Scientist: What is the target, and where does the binder sit?

Colleague: The target is prepilin peptidase, or possibly one domain of it. A 79-residue minibinder lies against a mostly helical site of mixed hydrophobic and charged side chains. All structures and binding effects here are computed predictions, not laboratory measurements.

Scientist: The target sequence is: MKLSEVKARLEQLHQDAQKFDFKNRGHKKPLFDEHLFSASNILLQPCVIEAERNLDKIITLSKQGISTSSSEIWVKKFTEQLEAIERVLLIANTHTDTALECKSLEQLRADLKQHQVWEQKLCTLVRQQEQCLTDDQTTKLQLISTEQRLQRCRNAMNAIQHTINQKMRFI

The starting binder is: SEDELIFRIEATLGDPPDAVIFPELVRNPRSGELKIIVKVFFRGSPEEAERLKEEYERKLKKFKEEEGESFETKIIFTN

Predicted starting complex, target first:
């Protein structure tokens, strides 16, 4: 593998790790075995930074013209680190992740509370529109629209609750 | 989910007193990309309809920027 290809791969991983950590801010379970990374077990970006530093060390040793068993150990460690980071990102990408799965627990709970407020308002609006329902197409369309919004709000609340429950299993 | 996306769009556009909106999901048959068509039933003058369309276009542009979304949206006014 050429050095330029490795650096390009790491640059992409750095960007992907930032996005991963932002989307998973509430995640508290270890991502990796403690022996693989010393920086962090919870956030991916610090792990990519550690791998970048290890690559810099490998490059420095290579420029000194020293090829030792210590150099081979660092290359093996770096390779294992790189593969582990890529596996986490691959799993995240192959699951049909929703925007909800990328949100923190704090954000999910705030979203749930906001949707509960919207649900109550929409329930009240449906009742009012039912009371004002006539044969006029406009009143019928308004009721249909509001009923669809209420159902979507309830579906969203169920999805948010399910995602909260799934994230709590990994804490 | 698709339901959450449509609900967020409905919440963003709001409820003006003379309009009823119906967002729909459509896939582009050539690219397979997701497209959101917002049908608007509006009782008002053509000038009011144009102002409302411009307002909705601004709101959807801001929504897509804030959410980091790139899906196509179209607004269609109907009677």
């Amino acid at each position: 593998m050429k050095l330029s290809e490795v650096k390009a791969r790491l640059e992409q991983l750095h960007q992907d790790a930032q996005k991963f950590d932002f989307k998973n801010r509430g995640h508290k379970k270890p991502l990796f075995d403690e022996h693989l990374f010393s920086a962090s077990n919870i956030l991916l970006q610090p792990c990519v930074i550690e791998a970048e530093r290890n690559l810099d060390k490998i490059i420095t040793l290579s420029k000194q013209g020293i090829s030792t068993s210590s150099s081979e150990i660092w290359v093996k460690k770096f390779t294992e680190q790189l593969e582990a980071i890529e596996r986490v990102l691959l799993i995240a990408n192959t699951h049909t992740d929703t925007a909800l799965e990328c949100k923190s627990l704090e954000q999910l709970r705030a979203d749930l509370k906001q949707h509960q407020v919207w649900e109550q308002k929409l329930c009240t609006l449906v009742r009012q529109q039912e009371q004002c329902l006539t044969d006029d197409q406009t009143t019928k369309l308004q009721l249909i629209s509001t009923e669809q919004r209420l159902q979507r709000c309830r579906n969203a609340m169920n999805a948010i609750q399910h995602t909260i429950n799934q994230k709590m299993r990994f804490i | 989910s698709e339901d959450e996306l449509i609900f967020r769009i409905e919440a963003t556009l709001g409820d003006p007193p003379d309009a009823v909106i119906f967002p729909e999901l459509v896939r582009n048959p050539r690219s397979g990309e997701l497209k959101i068509i917002v049908k608007v039933f509006f009782r008002g003058s053509p000038e009011e309809a144009e102002r409302l369309k411009e307002e909705y276009e601004r709101k959807l542009k801001k929504f897509k920027e804030e959410e980091g979304e790139s899906f196509e949206t179209k607004i269609i006014f109907t009677n």

Each variant is compared with its parent, the best design so far. Does E67→W disrupt association with the target?

Colleague: No, predicted association is promoted, and this variant becomes the parent. Neither side chain at this position in the binder's second helix holds a steady target contact here, so the contacts don't explain the gain.

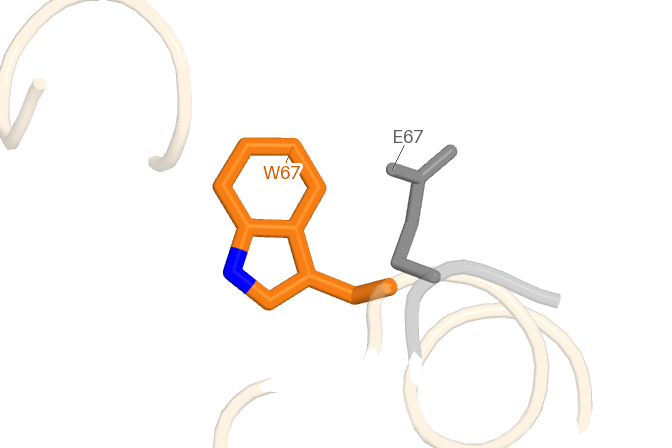
E67→W, with the old side chain gray and the new orange; target residues, blue in close-ups, are too distant to appear. Only one of the repeated predictions is pictured each time, with dashes for its possible hydrogen bonds; the text goes by what most predictions agree on, which may be fewer bonds.

Scientist: Is complex formation favoured or disfavoured by S1→H with V20→N?

Colleague: Strongly disfavoured in the prediction, so the parent stays. Binder S1 only grazes target D97, while V20, in a loop, rests against target L141 and Q142. The variant cannot be placed reliably. A polar amide may suit that leucine poorly, but the two edits aren't separated.

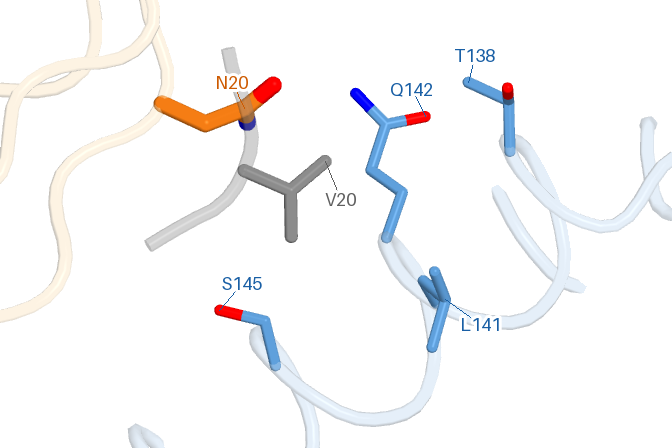
V20→N beside target T138, L141, Q142 and S145.

Scientist: Is D3→I with R43→A bad news for binding?

Colleague: Yes, very bad news for predicted binding. In the parent, first-helix D3 hydrogen-bonds to target N155, and loop residue R43 forms a salt bridge with target D136 and a hydrogen bond with T138. Neither new side chain can make such bonds, and no dependable pose emerges. Either loss could be responsible.

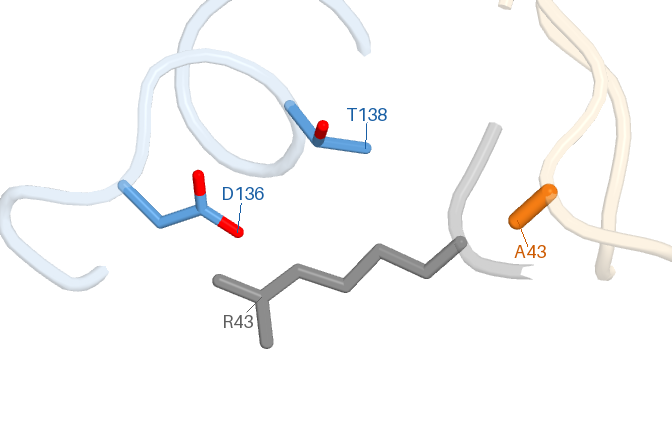
R43→A with target D136 and T138.

Scientist: Would swapping the parent for the F22→D variant improve our hit?

Colleague: No, it's a predicted setback. F22, on the binder's first strand, lies across target L141, I144, S145 and Q148. With aspartate, the binder's placement becomes uncertain, probably because a short, charged side chain cannot cover this partly hydrophobic patch as the ring does.

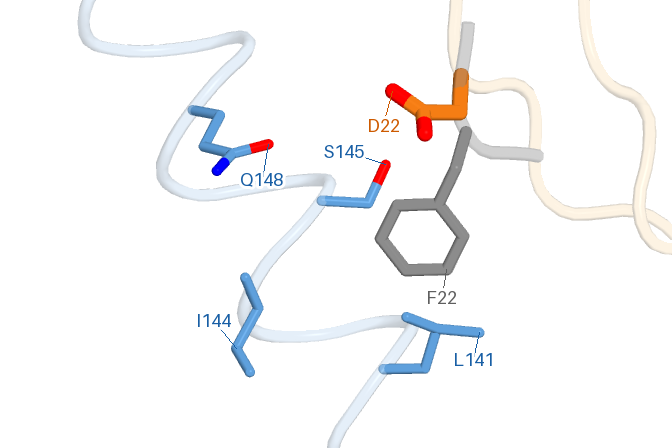
F22→D among target L141, I144, S145 and Q148.

Scientist: Does E10→A disrupt association?

Colleague: Yes, modelled association is severely disrupted. E10, in the binder's first helix, leans on target R149 and forms a salt bridge with R152. The alanine variant has no reliable pose, which suggests that these neighbouring arginines need an acidic partner long enough to reach them.

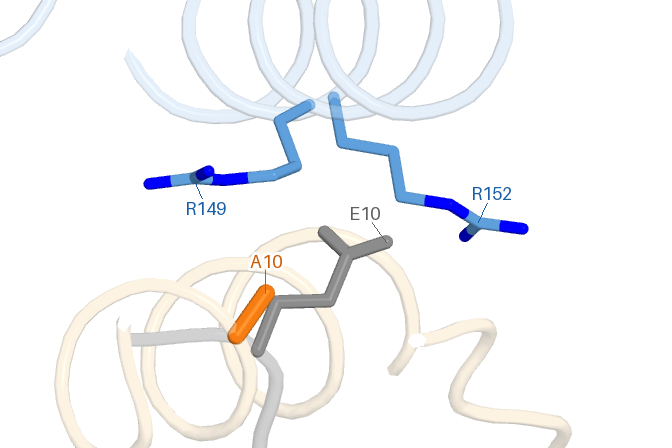
E10→A facing target R149 and R152.

Scientist: Is complex formation favoured or disfavoured by D15→N with F41→V?

Colleague: Neither; predicted formation is about the same, and the parent stays. The pose shifts, and binder loop position 15 goes from a salt bridge with target R149 to a glancing touch. On the second strand, valine still meets target L141 as phenylalanine does, so a smaller hydrophobic group may suffice.

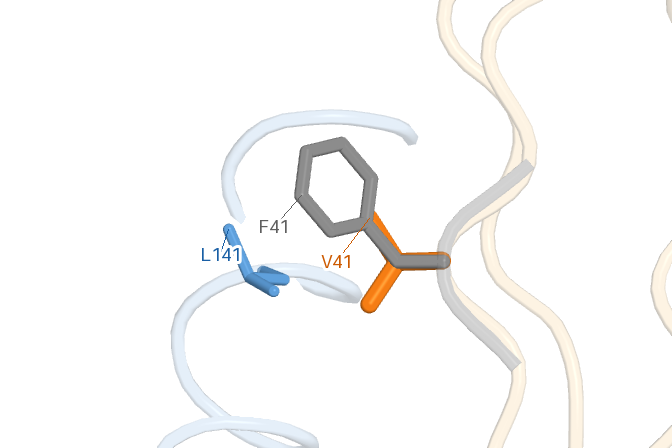
F41→V beside target L141, with the old binder laid onto the new pose.

Scientist: Is D3→Q with F41→W bad news for binding?

Colleague: Yes, binding is predicted to suffer. Binder position 3 gives up its hydrogen bond to target N155 and rests on R152 instead. Tryptophan reaches target Q137 and T138 as well as L141, but binder F22 loses target I144 and Q148. The added contacts may not repay those losses, though neither edit can be blamed alone.

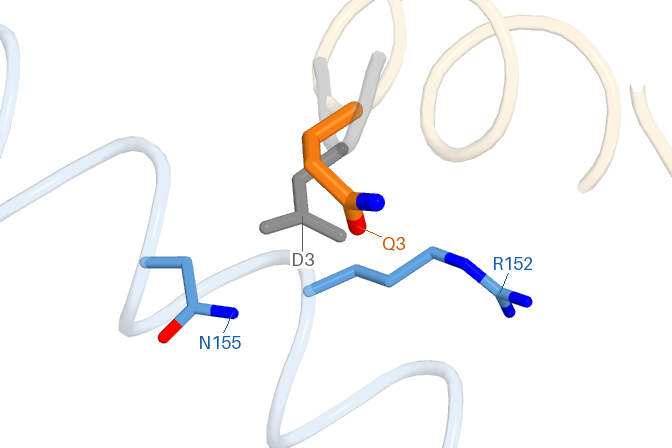
D3→Q near target R152 and N155.

Scientist: Would replacing the parent with the D15→Q variant be an improvement?

Colleague: No, it's a lateral change in the prediction and isn't kept. The salt bridge to target R149 gives way to a hydrogen bond with S145, the pose moves, and binder R27 gains a hydrogen bond to target H95. These may offset each other; the charge at position 15 seems dispensable.

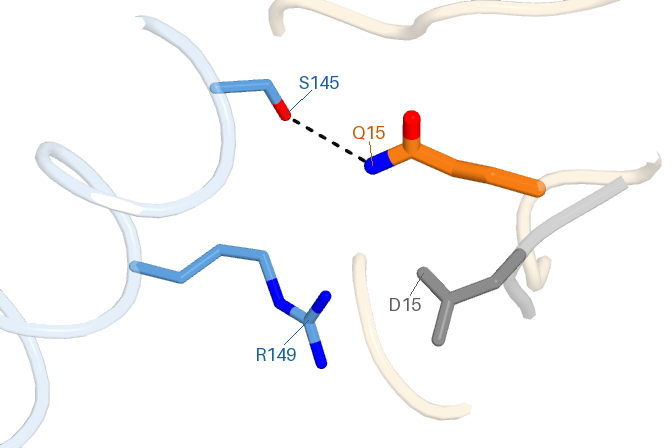
D15→Q with target S145 and R149, the old binder superimposed on the new pose.

Scientist: Does E4→Y with V20→P disrupt association?

Colleague: No, predicted association is greatly promoted, and both edits enter the parent. Binder E4, in the first helix, hydrogen-bonds to target H115 and touches A156. Tyrosine nestles among target L100, D111, H115, A156 and I160, hydrogen-bonding to K103 and D111. A ring tipped with a hydroxyl plausibly suits this mixed pocket.

Proline keeps valine's contacts with target L141 and Q142 and may stiffen the loop. As the pose shifts, binder S1 gains backbone hydrogen bonding with target T96, and binder A11 meets target W118. Neither edit can take sole credit.

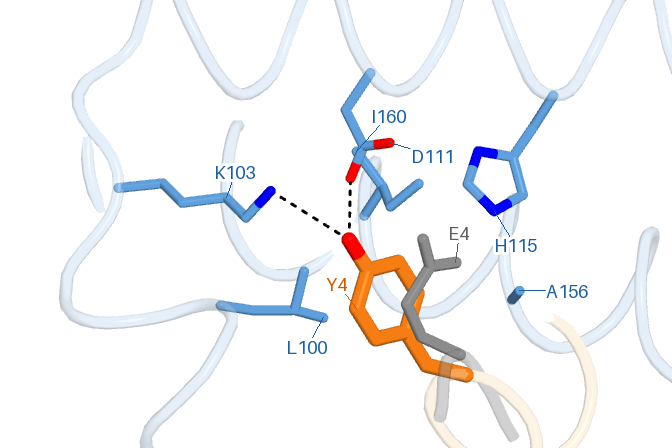
E4→Y among target L100, K103, D111, H115, A156 and I160, with the old binder laid onto the new pose.

Scientist: Is complex formation favoured or disfavoured by A11→Y with L25→Q?

Colleague: Heavily disfavoured, by prediction. Binder A11 sits against target W118, while L25, on the first strand, just brushes target K23. The variant has no trustworthy pose. Tyrosine might crowd the tryptophan, but this pair alone can't establish that.

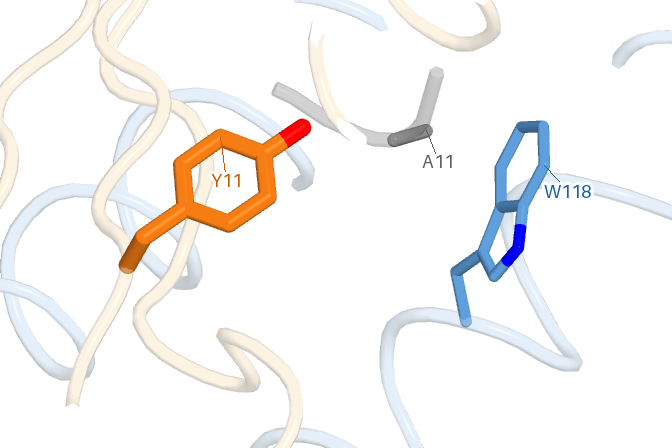
A11→Y beside target W118, with the variant laid onto the parent's pose.

Scientist: Is E2→A with F7→M bad news for binding?

Colleague: Yes, expected binding is worse. F7, in the binder's first helix, fits among target H115, W118, L122, R152 and C153; methionine retains only W118 and C153. Binder position 2 also loses its salt bridge to target K23, and S1 its backbone-to-backbone bond with target T96. Poorer filling of the ring's pocket is a plausible cause, though not an isolated one.

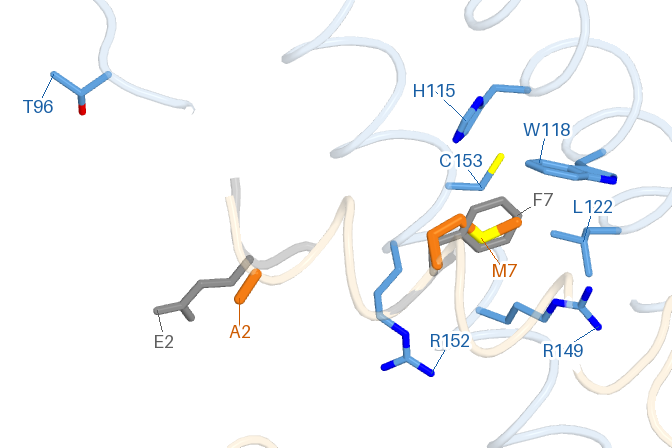
F7→M and E2→A with target T96, H115, W118, L122, R149, R152 and C153.

Scientist: Would swapping the parent for the variant with E2→S and L25→Q improve our hit?

Colleague: No, it's a predicted sideways move, so the parent stays. Both binder positions let go of target K23, salt bridge included, at no apparent cost. That points toward A11→Y and F7→M as the likelier causes of the two preceding setbacks.

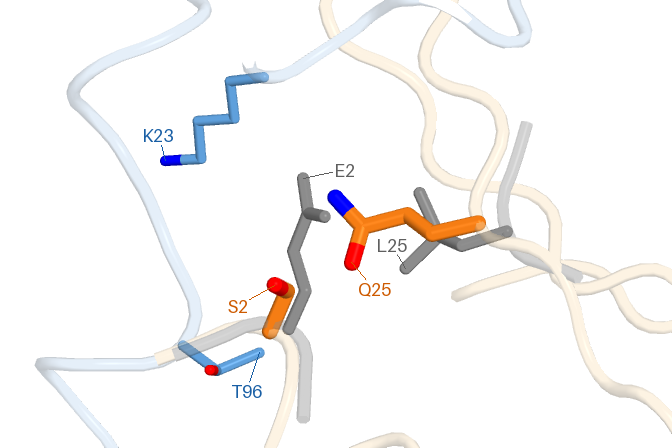
E2→S and L25→Q with target K23 and T96.

Scientist: Does P20→N disrupt association?

Colleague: Yes, computed association is disrupted. Asparagine keeps target Q142 but loses L141. Elsewhere, binder P17 parts from target R149, binder F22 from target I144, and binder S1 loses a hydrogen bond to target T96. Since valine and proline both reach L141, a compact nonpolar residue probably helps seat this loop.

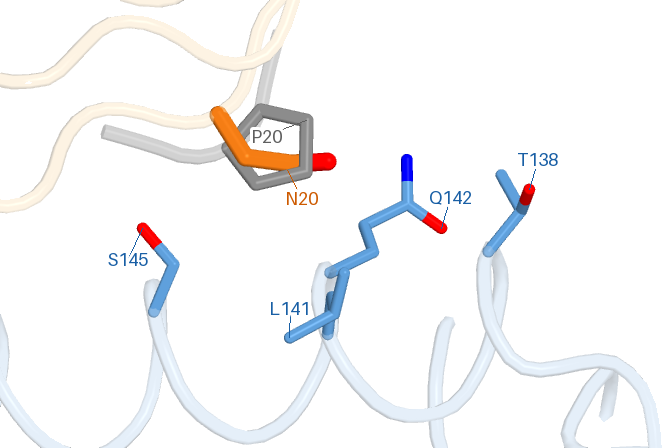
P20→N near target T138, L141, Q142 and S145.

Scientist: Is complex formation favoured or disfavoured by E69→F?

Colleague: Neither; modelled formation is essentially unaffected, and the edit is dropped. In this binder loop, glutamate touches target T98 and phenylalanine adds A99. Binder L34 gains target H95, while binder S1 loses its backbone-to-backbone bond with target T96. Extra packing here brings no evident net benefit.

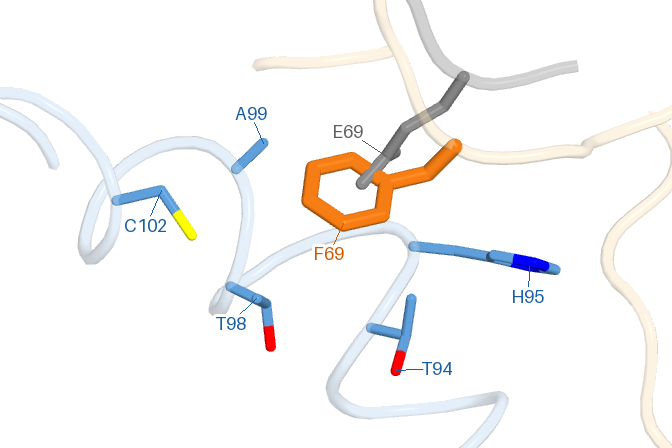
E69→F with target T94, H95, T98, A99 and C102.

Scientist: Is E2→N with R43→K bad news for binding?

Colleague: No, neither good nor bad for predicted binding, so the parent stands. Lysine keeps the hydrogen bond to target T138 but not the salt bridge to D136. Asparagine leaves target K23 and skims H95 and T96. Binder R30 gains a salt bridge with target D33, and binder S1 loses its backbone pairing with target T96. The D136 bridge appears expendable, at least in this combination.

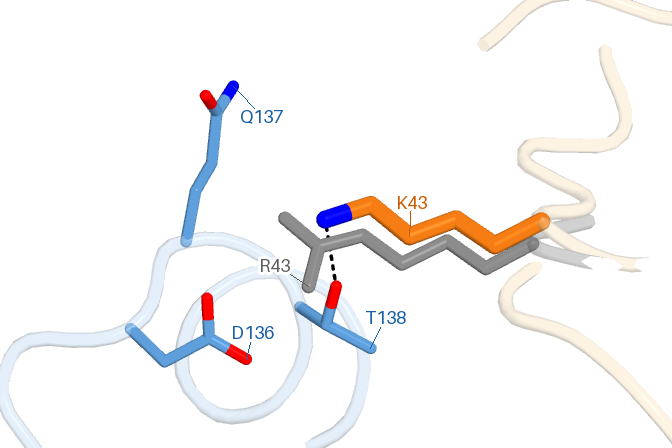
R43→K beside target D136, Q137 and T138.

Scientist: Would trading the parent for the A11→Q variant improve our hit?

Colleague: Yes, it's a predicted improvement and becomes the parent. Glutamine keeps alanine's contact with target W118 and adds a hydrogen bond to R149, although binder S1 no longer bonds to target T96. A slender, flexible side chain may lie along the tryptophan and reach the arginine where a rigid tyrosine ring would not fit.

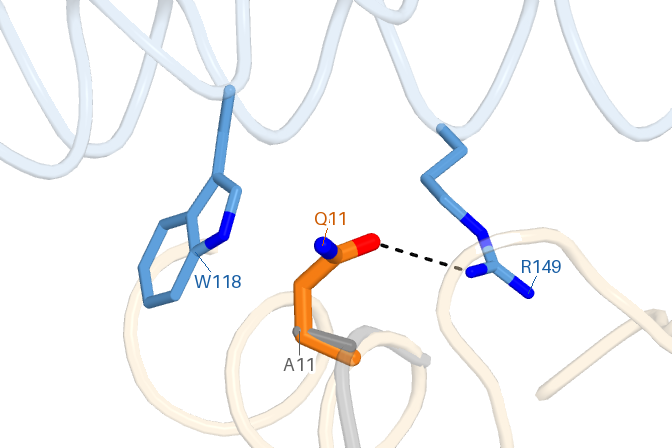
A11→Q with target W118 and R149.

Scientist: Does R27→F disrupt association?

Colleague: No, predicted association is about unchanged, and the edit isn't kept. R27, on the binder's first strand, has no steady partner in the parent. Phenylalanine contacts target F20, I91, A92 and H95, with a backbone hydrogen bond to N24. Binder R30 and L34 also gain target D33 and H95, respectively. The contacts don't explain why this brings no advantage.

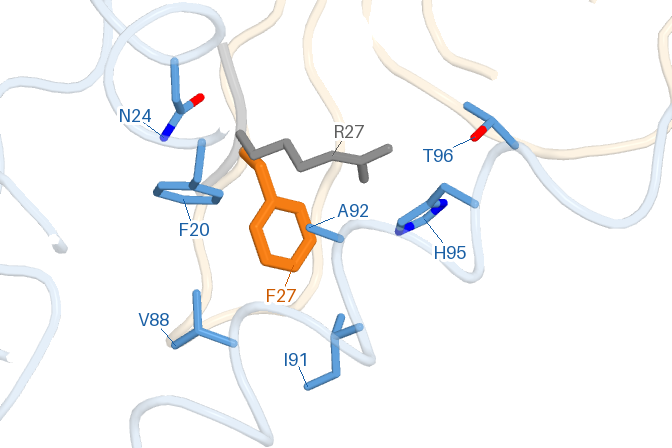
R27→F near target F20, N24, I91, A92 and H95.

Scientist: Which design is best overall?

Colleague: The one carrying E4→Y, A11→Q, V20→P and E67→W. Its predicted binding is far better than the starting binder's, with a confidently modelled interface in which W67 now touches target A99.

Its sequence is: SEDYLIFRIEQTLGDPPDAPIFPELVRNPRSGELKIIVKVFFRGSPEEAERLKEEYERKLKKFKEEWGESFETKIIFTN

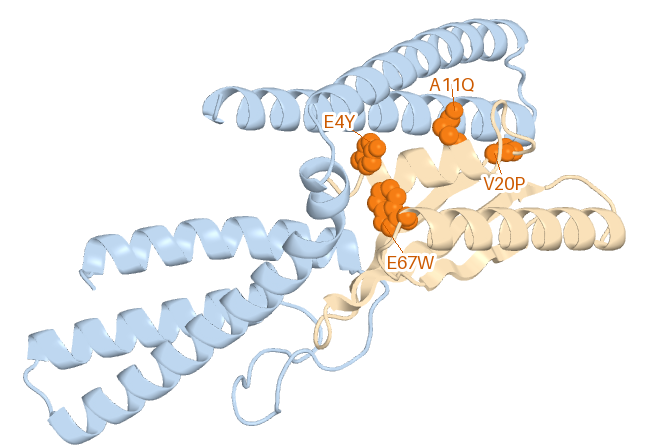
The whole final complex, with the target pale blue, the binder pale orange and side chains that differ from the start as orange spheres.

Scientist: What does this target want from a binder?

Colleague: The predictions favour a first helix with aromatics at positions 4 and 7: tyrosine reaching target K103 and D111, and phenylalanine against target W118 and L122, though both are judged from paired edits. That helix also wants glutamate at 10 and glutamine at 11, facing target R152 and R149. Around target L141, they favour a compact nonpolar residue at binder position 20 and phenylalanine at 22. Keeping hydrogen bonds from binder positions 3 and 43 to target N155 and T138 looks prudent.

Binder positions 2, 15 and 25 seem tolerant, and extra aromatics at 27 or 69 earn nothing evident. The predictions argue against asparagine at 20, aspartate at 22 and alanine at 10, and, less certainly, against losing the ring at 7 or adding one at 11.